# Antibody Fv variants against a bacterial four-helix bundle protein

Target, a bacterial four-helix bundle protein (residues unprefixed): MPRYEELGVWQLANKLVMEVCRIVNQYPREATCNDLAIQMKGSAMGVAMNIAEGHSQQTLDEYRHFLEAAMNSLRDIILFLRISHQNQLINEASYNFLLKEYERVKCLVLSIVKWIENETNNSAIAA

Starting Fv (heavy chain H: and light chain L:, each numbered sequentially): VH: EVQLVQSGAEVKKPGESLKISCKGSGYFSDSDGLGWVRQMPGKGLEWMGIIIQFISLIRYSPSFQGQVTISADKSITTAYLQWSSLKASDTAMYYCARGVPKLVGTFEHWGQGTLVTVSS VL: DIVMTQTPLSSPVTLGQPASISCRSSQSVVNSNGKTKLYWLQQRPGQPPRLLIYEVSNRYSGVPDRFSGSGAGTDFTLKISRVEAEDVGVYYCMQSYYYPWTFGGGTKVEIK

Computed backbone of the complex, before any changes:
């Protein structure tokens, strides 16, 4: 079993892929709604995939790089959730649930990125 | 003052399981690195792996991947090293070590060591 | 894996004379911010290791100033300006940029 599957933030991101898929499969089949659904699935998968790929890297610098890519996917999925909500494609309860959960993933990813930045930038302890 | 106190010496037979511990005294942070180092009799140091709970990071040396499990409890006061099935070649001194933030890349505090002897 | 090669394997030294230990990494261990993740440890007989030098040249707290580290590229040196009896032991270099982290093979310093 890949080691990233034991990672709590990955497990959360992966569960959210399934929730996004479930919700966007209910979108109208019109071209613009279908394009939005495809992009939402891609962004949700991008979050999970970048976390997993970063976790497998041999350096903290590379891990941070992939986590920054995950942050870009997080920005996108959050934007798409807002667009979906504004266009009445998802109900208020589903919107609030997904937004809250993706903000939680975002906070977890950001805390790791900031920890890595601190370790990479500051290596001396004042006497 | 940070001190790491390891569990006592173990005498085991091949095929037995074992879990040894490393308990910190003083204040800990989940940002600390808690690592394990093997020293076979008369040999040098071998890095086994590290856990940093704050970032959910566990890394193993390839020589030890799948051979041991590194873990820590929720309070981050105790780290563990465990084998599911010991071999005679696991006979060694095992050190735990701790790196604080900004020095996680090194081990500035070391435990006293746990001698593990595996013989039939 | 990064190979850390130490020389010599053994360094018998007359009390009060200098000792010099070399460490070579198989590739660069410099991170994205220019920090060189190269460290020196001391292991006295019967004791756990202790940190001497971090990031090539910085003495850890409580380490006497007779210990100094230097290096450029992949070549690093630990020097003891005047060896004392308490300096007997094995010295290791270590890199912590690439996982897995790796140690050198060790250099035994002893009084002749």
């Amino acid at each position: 079993m890949p080691r990233y599957e034991e990672l709590g933030v990955w497990q959360l991101a992966n569960k959210l892929v399934m929730e996004v898929c479930r919700i966007v499969n209910q979108y109208p089949r019109e071209a613009t709604c279908n394009d939005l659904a495809i992009q939402m699935k891609g962004s949700a998968m991008g979050v999970a995939m970048n976390i997993a790929e970063g976790h497998s890297q041999q350096t903290l610098d590379e891990y941070r790089h992939f986590l920054e890519a995950a942050m870009n996917s997080l920005r996108d999925i959050i934007l798409f959730l807002r667009i979906s909500h504004q266009n009445q494609l998802i109900n208020e309860a589903s919107y609030n649930f997904l937004l809250k959960e993706y903000e939680r993933v975002k906070c977890l990813v950001l805390s790791i990125v900031k920890w890595i930045e601190n370790e990479t930038n500051n290596s001396a302890i004042a006497a | 003052e940070v001190q790491l106190v390891q569990s006592g010496a173990e005498v085991k037979k091949p095929g037995e399981s074992l879990k040894i511990s490393c308990k910190g005294s003083g204040y800990f942070s989940d940002s600390d690195g808690l690592g394990w180092v093997r020293q076979m009799p008369g040999k040098g140091l071998e890095w086994m792996g590290i856990i940093i709970q704050f970032i959910s990071l566990i890394r193993y040396s390839p020589s030890f991947q799948g051979q041991v499990t590194i873990s820590a409890d929720k309070s981050i006061t105790t780290a563990y090293l465990q084998w599911s099935s010991l071999k005679a070649s696991d006979t060694a001194m095992y050190y735990c070590a701790r790196g604080v933030p900004k020095l996680v890349g090194t081990f500035e505090h070391w435990g006293q060591g746990t001698l593990v002897t595996v013989s039939s | 894996d990064i190979v850390m090669t130490q020389t010599p394997l053994s360094s018998p030294v007359t009390l009060g004379q200098p000792a010099s230990i070399s460490c070579r990494s198989s590739q660069s261990v410099v991170n994205s911010n220019g920090k060189t993740k190269l460290y020196w440890l001391q292991q006295r007989p019967g004791q756990p290791p202790r940190l001497l030098i971090y990031e090539v040249s910085n003495r850890y707290s409580g380490v006497p100033d007779r210990f100094s580290g230097s290096g450029a590229g992949t070549d690093f040196t630990l020097k003891i300006s005047r060896v004392e009896a308490e300096d007997v032991g094995v010295y290791y270099c270590m890199q912590s940029y690439y996982y897995p982290w790796t140690f050198g093979g060790g250099t035994k310093v002893e009084i002749k």

All structures and binding effects described here are computed predictions, not measurements.

Trial 1. L:Y98R, in CDR-L3, leaves predicted affinity about level with the starting design, which remains the reference. The tyrosine rests against target T59. Arginine keeps that contact and adds a hydrogen bond to Q58 and a salt bridge with E62, while L:N33 gains a hydrogen bond to T120. Losses nearby may offset these gains: L:Y97 no longer packs against D61, and L:Y99 gives up a backbone hydrogen bond to Q58.

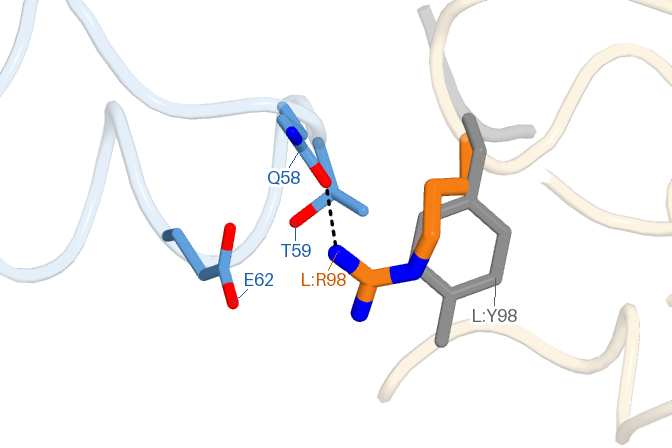
L:Y98R with target Q58, T59 and E62, showing the old side chain in gray, the new one in orange and target residues in blue. The close-ups each come from a single predicted structure, whose polar contacts are dashed; some don't hold up in repeat predictions, and the text doesn't count them.

Trial 2. With H:L57I + L:N31R + L:Y98W built in, the Fv is predicted to be a far looser partner. In the reference, H:L57 of CDR-H2 grazes L60 and Y63, L:N31 of CDR-L1 hydrogen-bonds to the T120 backbone, and L:Y98 lies against T59. The variant cannot be placed reliably on the target. The bulkier light-chain residues may crowd the site, but no single substitution can be blamed.

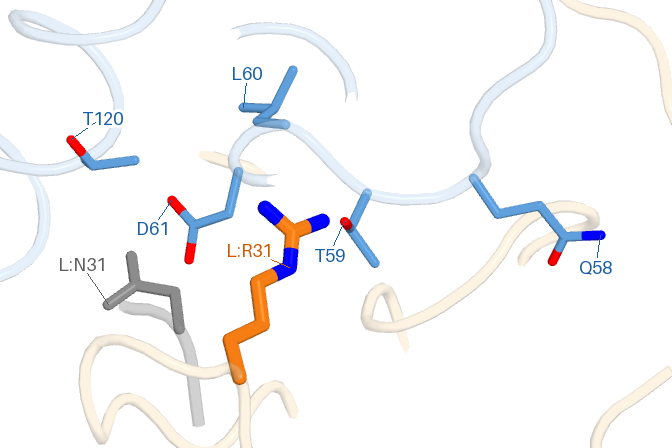
L:N31R with target Q58, T59, L60, D61 and T120.

Trial 3. Carrying H:L57F + H:V104Y + L:Y97Q, the Fv is expected to bind far less readily. H:L57 meets the target only lightly, and H:V104 of CDR-H3 has no consistent contact, whereas L:Y97 of CDR-L3 lies against T59 and D61 and hydrogen-bonds to D61. Either removing that ring or adding the heavy-chain rings could be responsible, and the variant's position is too uncertain to tell.

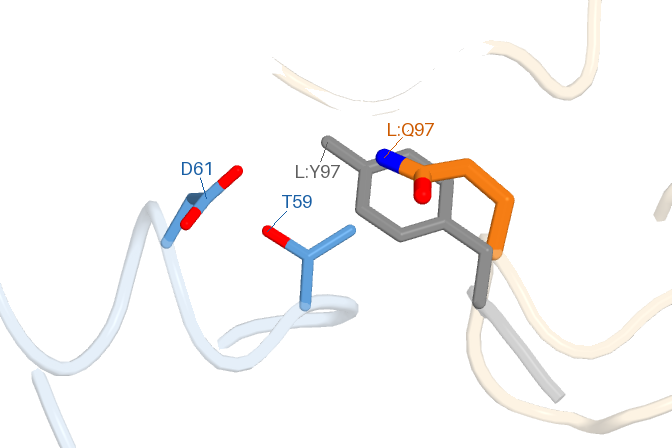
L:Y97Q with target T59 and D61.

Trial 4. Were the Fv to take on H:R59E, the predicted result would be a large loss of binding. This CDR-H2 arginine hydrogen-bonds to the backbone of target H55 and Q57, where a helix ends. With glutamate, no dependable binding mode emerges. A likely reason is that a carboxylate cannot donate hydrogen bonds to backbone carbonyls and is repelled by their partial negative charge.

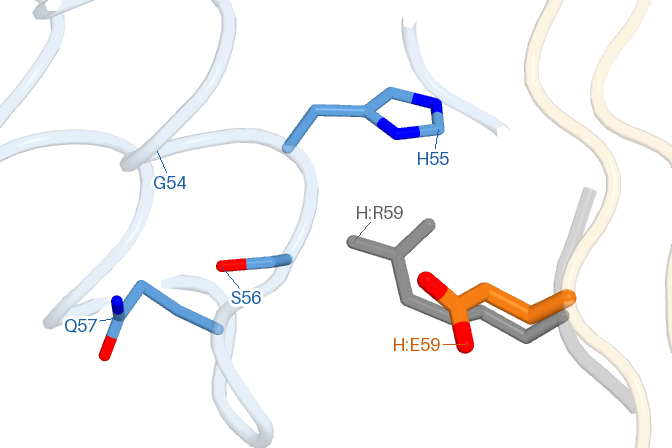
H:R59E, laid onto the earlier design's pose, with target G54, H55, S56 and Q57.

Trial 5. L:Y97D lowers predicted affinity. Aspartate lacks the ring that covers T59 and D61, and it would put a negative charge near the acidic D61. This explanation rests on the reference structure, since the variant's own placement is uncertain.

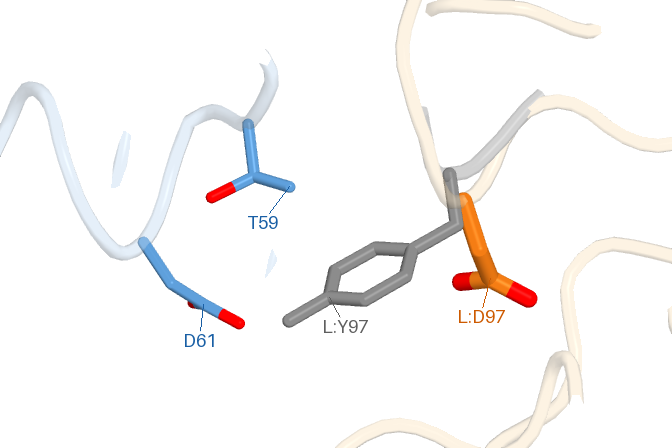
L:Y97D, laid onto the earlier design's pose, with target T59 and D61.

Trial 6. If H:I52Y + H:P101Y + L:Y97H is introduced, the modelled Fv becomes a much looser partner. In the reference, H:I52 of CDR-H2 sits against W115, H:P101 of CDR-H3 brushes E119, and L:Y97 engages T59 and D61. The substitutions thus alter separate patches at once, and no trustworthy arrangement of the complex results. Their individual effects cannot be separated.

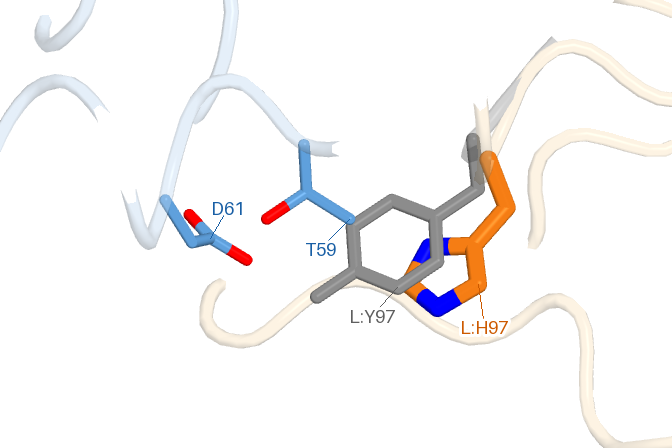
L:Y97H, laid onto the earlier design's pose, with target T59 and D61.

Trial 7. With L:Y97F, the Fv is predicted to bind about as before, and the starting design stays the reference. Phenylalanine keeps the ring but has no hydroxyl to offer D61. The Fv also docks differently, with L:F97 against target E30 and making a backbone-to-backbone hydrogen bond with A31. The tie therefore does not show that the hydroxyl is dispensable at the original site.

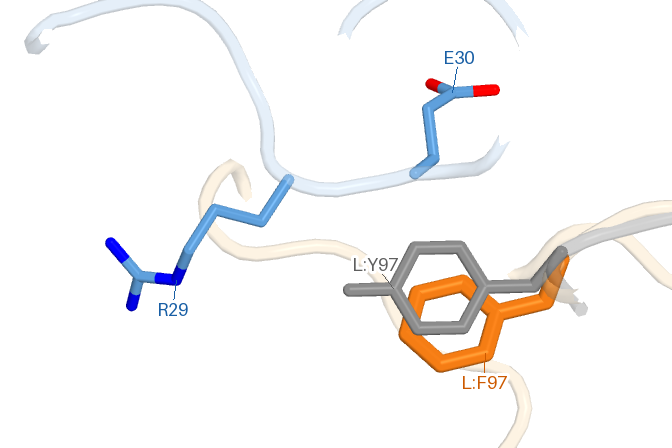
L:Y97F, with the old binder laid onto the new pose, beside target R29 and E30.

Trial 8. Taking on L:N33S brings a predicted improvement in binding, and this variant becomes the reference. The CDR-L1 serine retains asparagine's contact with T120 and its hydrogen bond to N121, though it no longer packs against N121. Meanwhile H:L103 gains contact with S123, and the H:V104 backbone hydrogen-bonds to E119. A shorter polar side chain may let this helix end settle closer to CDR-H3.

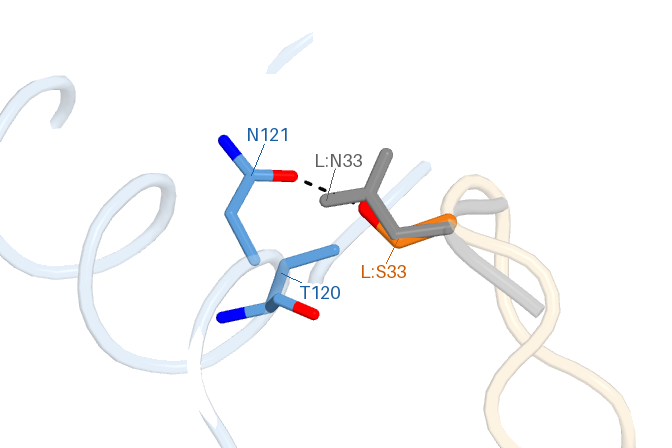
L:N33S with target T120 and N121.

Trial 9. H:L103G, in CDR-H3, improves predicted affinity and is carried forward. Leucine lies against S123 and I125 and bonds to E119 through its backbone, whereas glycine only skims N122. Elsewhere, L:Y99 gains contact with L60. The local contacts do not explain the gain, although the loop may benefit from shedding a bulky side chain.

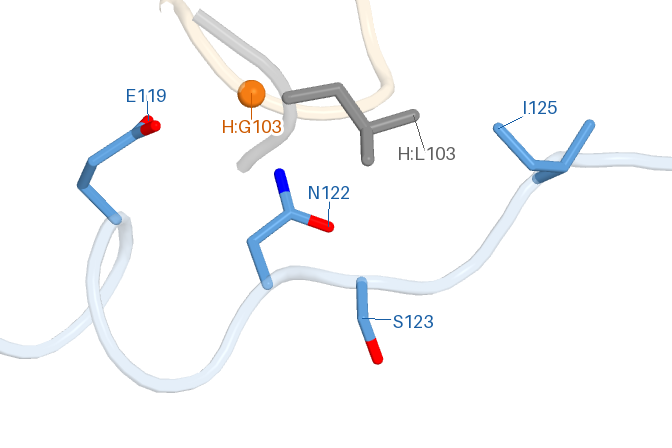
H:L103G with target E119, N122, S123 and I125.

Trial 10. With H:P101S + H:K102G + H:G103S engineered in, the Fv is a tighter predicted partner and becomes the reference. Beforehand, these residues make only glancing contact around N122. Now the backbones of H:G102 and H:S103 hydrogen-bond to E119, H:S103 also bonds to the A124 backbone, and H:S101 lightly meets W115, N118 and E119. H:T106 gains contact with I125 and L:S33 bonds to the T120 backbone, while L:Y99 leaves L60. Small, flexible residues plausibly help CDR-H3 present its backbone to E119, but the credit belongs to the set.

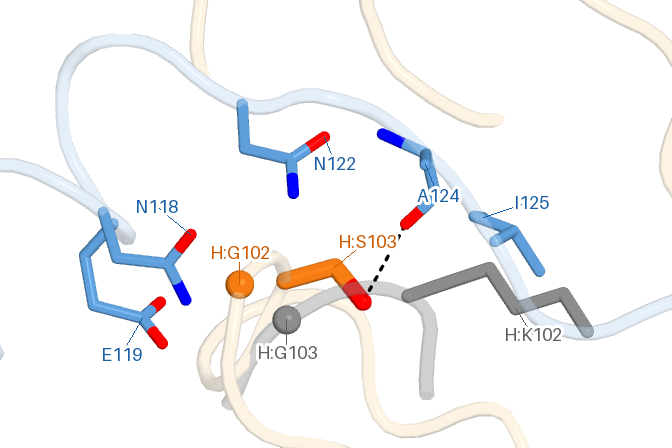
H:K102G + H:G103S, with the old binder laid onto the new pose, beside target N118, E119, N122, A124 and I125.

Trial 11. Given H:S101K, the Fv is expected to bind less readily. Serine's light contacts with W115, N118 and E119 disappear, and lysine finds no stable partner on the target, not even the acidic E119. A long, charged side chain may fit this part of the loop less well than a compact one.

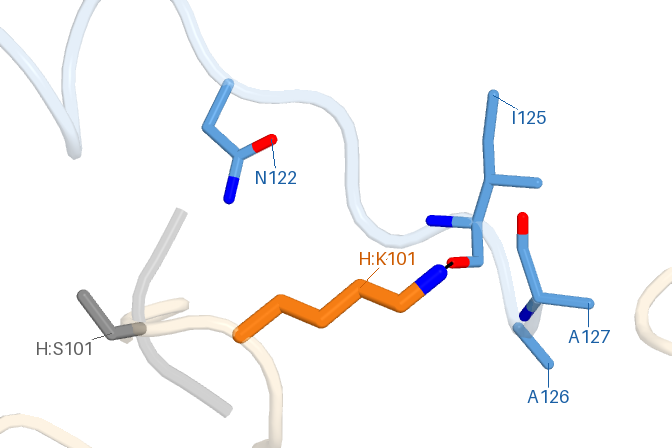
H:S101K, with the old binder laid onto the new pose, beside target N122, I125, A126 and A127.

Trial 12. When the Fv takes on H:E108Q, the computed result is improved binding, and the substitution joins the reference. This CDR-H3 position is peripheral: glutamate grazes I125 and A126, and glutamine grazes A124 and I125. Elsewhere, L:K35 gains a hydrogen bond to S123. Removing a charge beside the target's nonpolar tail may make it easier for the tail to lie against the Fv.

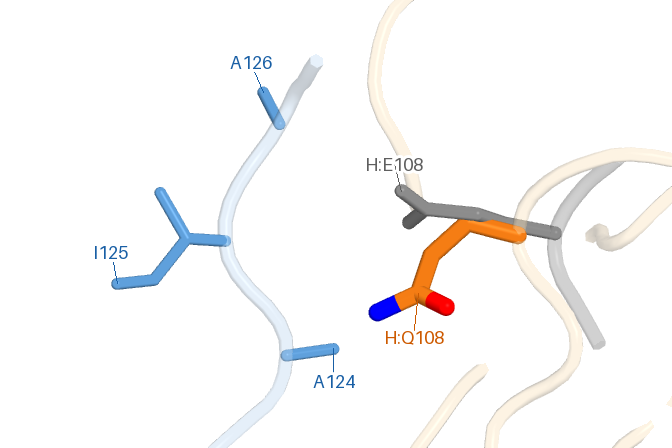
H:E108Q with target A124, I125 and A126.

Trial 13. L:Y97H, now on its own, worsens predicted affinity. Histidine still reaches T59 but loses both the packing and the hydrogen bond with D61, and L:S33 loses its bond to the T120 backbone. The smaller ring seems unable to span T59 and D61 as tyrosine does.

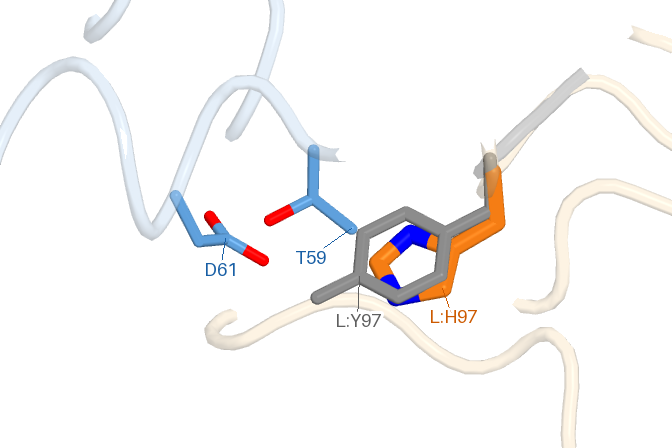
L:Y97H with target T59 and D61.

Trial 14. If L:Y99R is built into CDR-L3, the Fv is predicted to be a far looser partner. Tyrosine rests against Q58 and pairs with it backbone to backbone. Arginine keeps both interactions and adds hydrogen bonds to Q58 and the Q57 backbone, so the contacts do not account for the drop. The cost of partly burying a charge is one possibility.

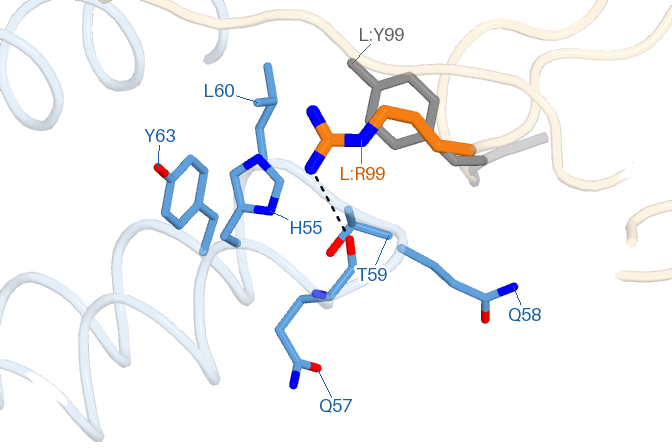
L:Y99R with target H55, Q57, Q58, T59, L60 and Y63.

Trial 15. Carrying H:V104Q + L:E55H + L:Y99L, the Fv is expected to bind far less readily. H:Q104 keeps valine's contacts with E119 but not with W115. In CDR-L2, L:H55 merely brushes N122, whereas glutamate packs against S123 and hydrogen-bonds to it. L:K35 loses its bond to S123 too. L:L99 preserves the backbone pairing with Q58 but not the packing. Any of these losses could contribute.

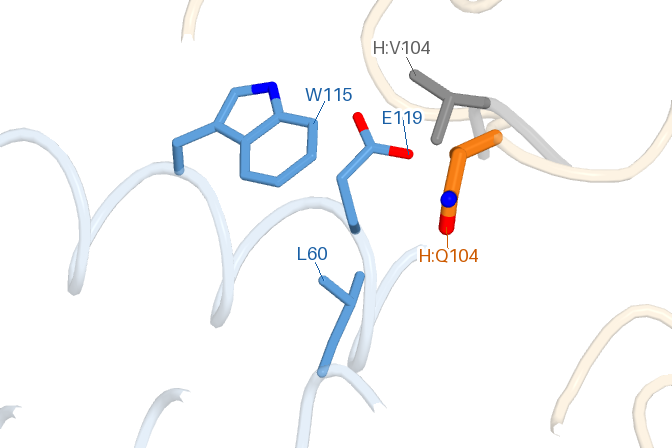
H:V104Q with target L60, W115 and E119.

The best design overall is the reference from trial 12, which is predicted to bind far better than the starting Fv. It differs from the start by H:P101S + H:K102G + H:L103S + H:E108Q + L:N33S.

Final Fv: VH: EVQLVQSGAEVKKPGESLKISCKGSGYFSDSDGLGWVRQMPGKGLEWMGIIIQFISLIRYSPSFQGQVTISADKSITTAYLQWSSLKASDTAMYYCARGVSGSVGTFQHWGQGTLVTVSS VL: DIVMTQTPLSSPVTLGQPASISCRSSQSVVNSSGKTKLYWLQQRPGQPPRLLIYEVSNRYSGVPDRFSGSGAGTDFTLKISRVEAEDVGVYYCMQSYYYPWTFGGGTKVEIK

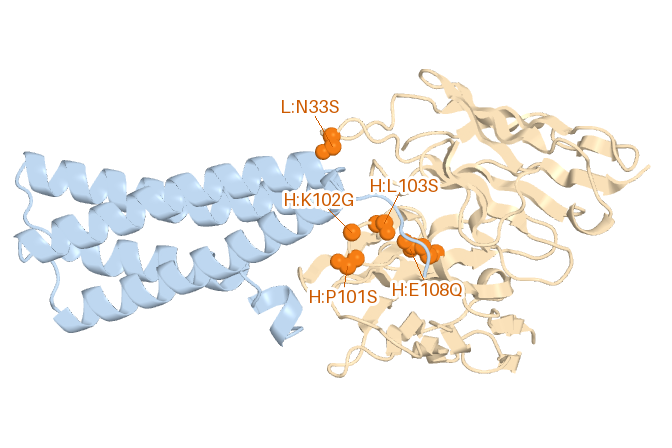
The whole final complex, with the target in pale blue, the binder in pale orange and side chains that differ from the start as orange spheres.

The predictions favor a binder that holds two regions of this target. Along target H55 to D61, they favor arginine at H:59 to bond with the backbone, serine at L:32 and tyrosine at L:97 to engage D61, and tyrosine at L:99 against Q58. Position L:98 accepts tyrosine or arginine.

Along the last helix and tail, the favored design covers W115 with the hydrophobic H:I52, H:F54, H:I55 and H:V104. Small residues at H:101 to H:103 accompany backbone hydrogen bonds from CDR-H3 to E119, and neutral glutamine is preferred to glutamate at H:108. The polar L:N31, L:S33, L:K35 and L:E55 supply hydrogen bonds across T120, N121 and S123.

The predictions argue against acidic residues at H:59 or L:97, histidine at L:97, lysine at H:101, leucine at H:103 and arginine at L:99, even where a side chain makes additional contacts.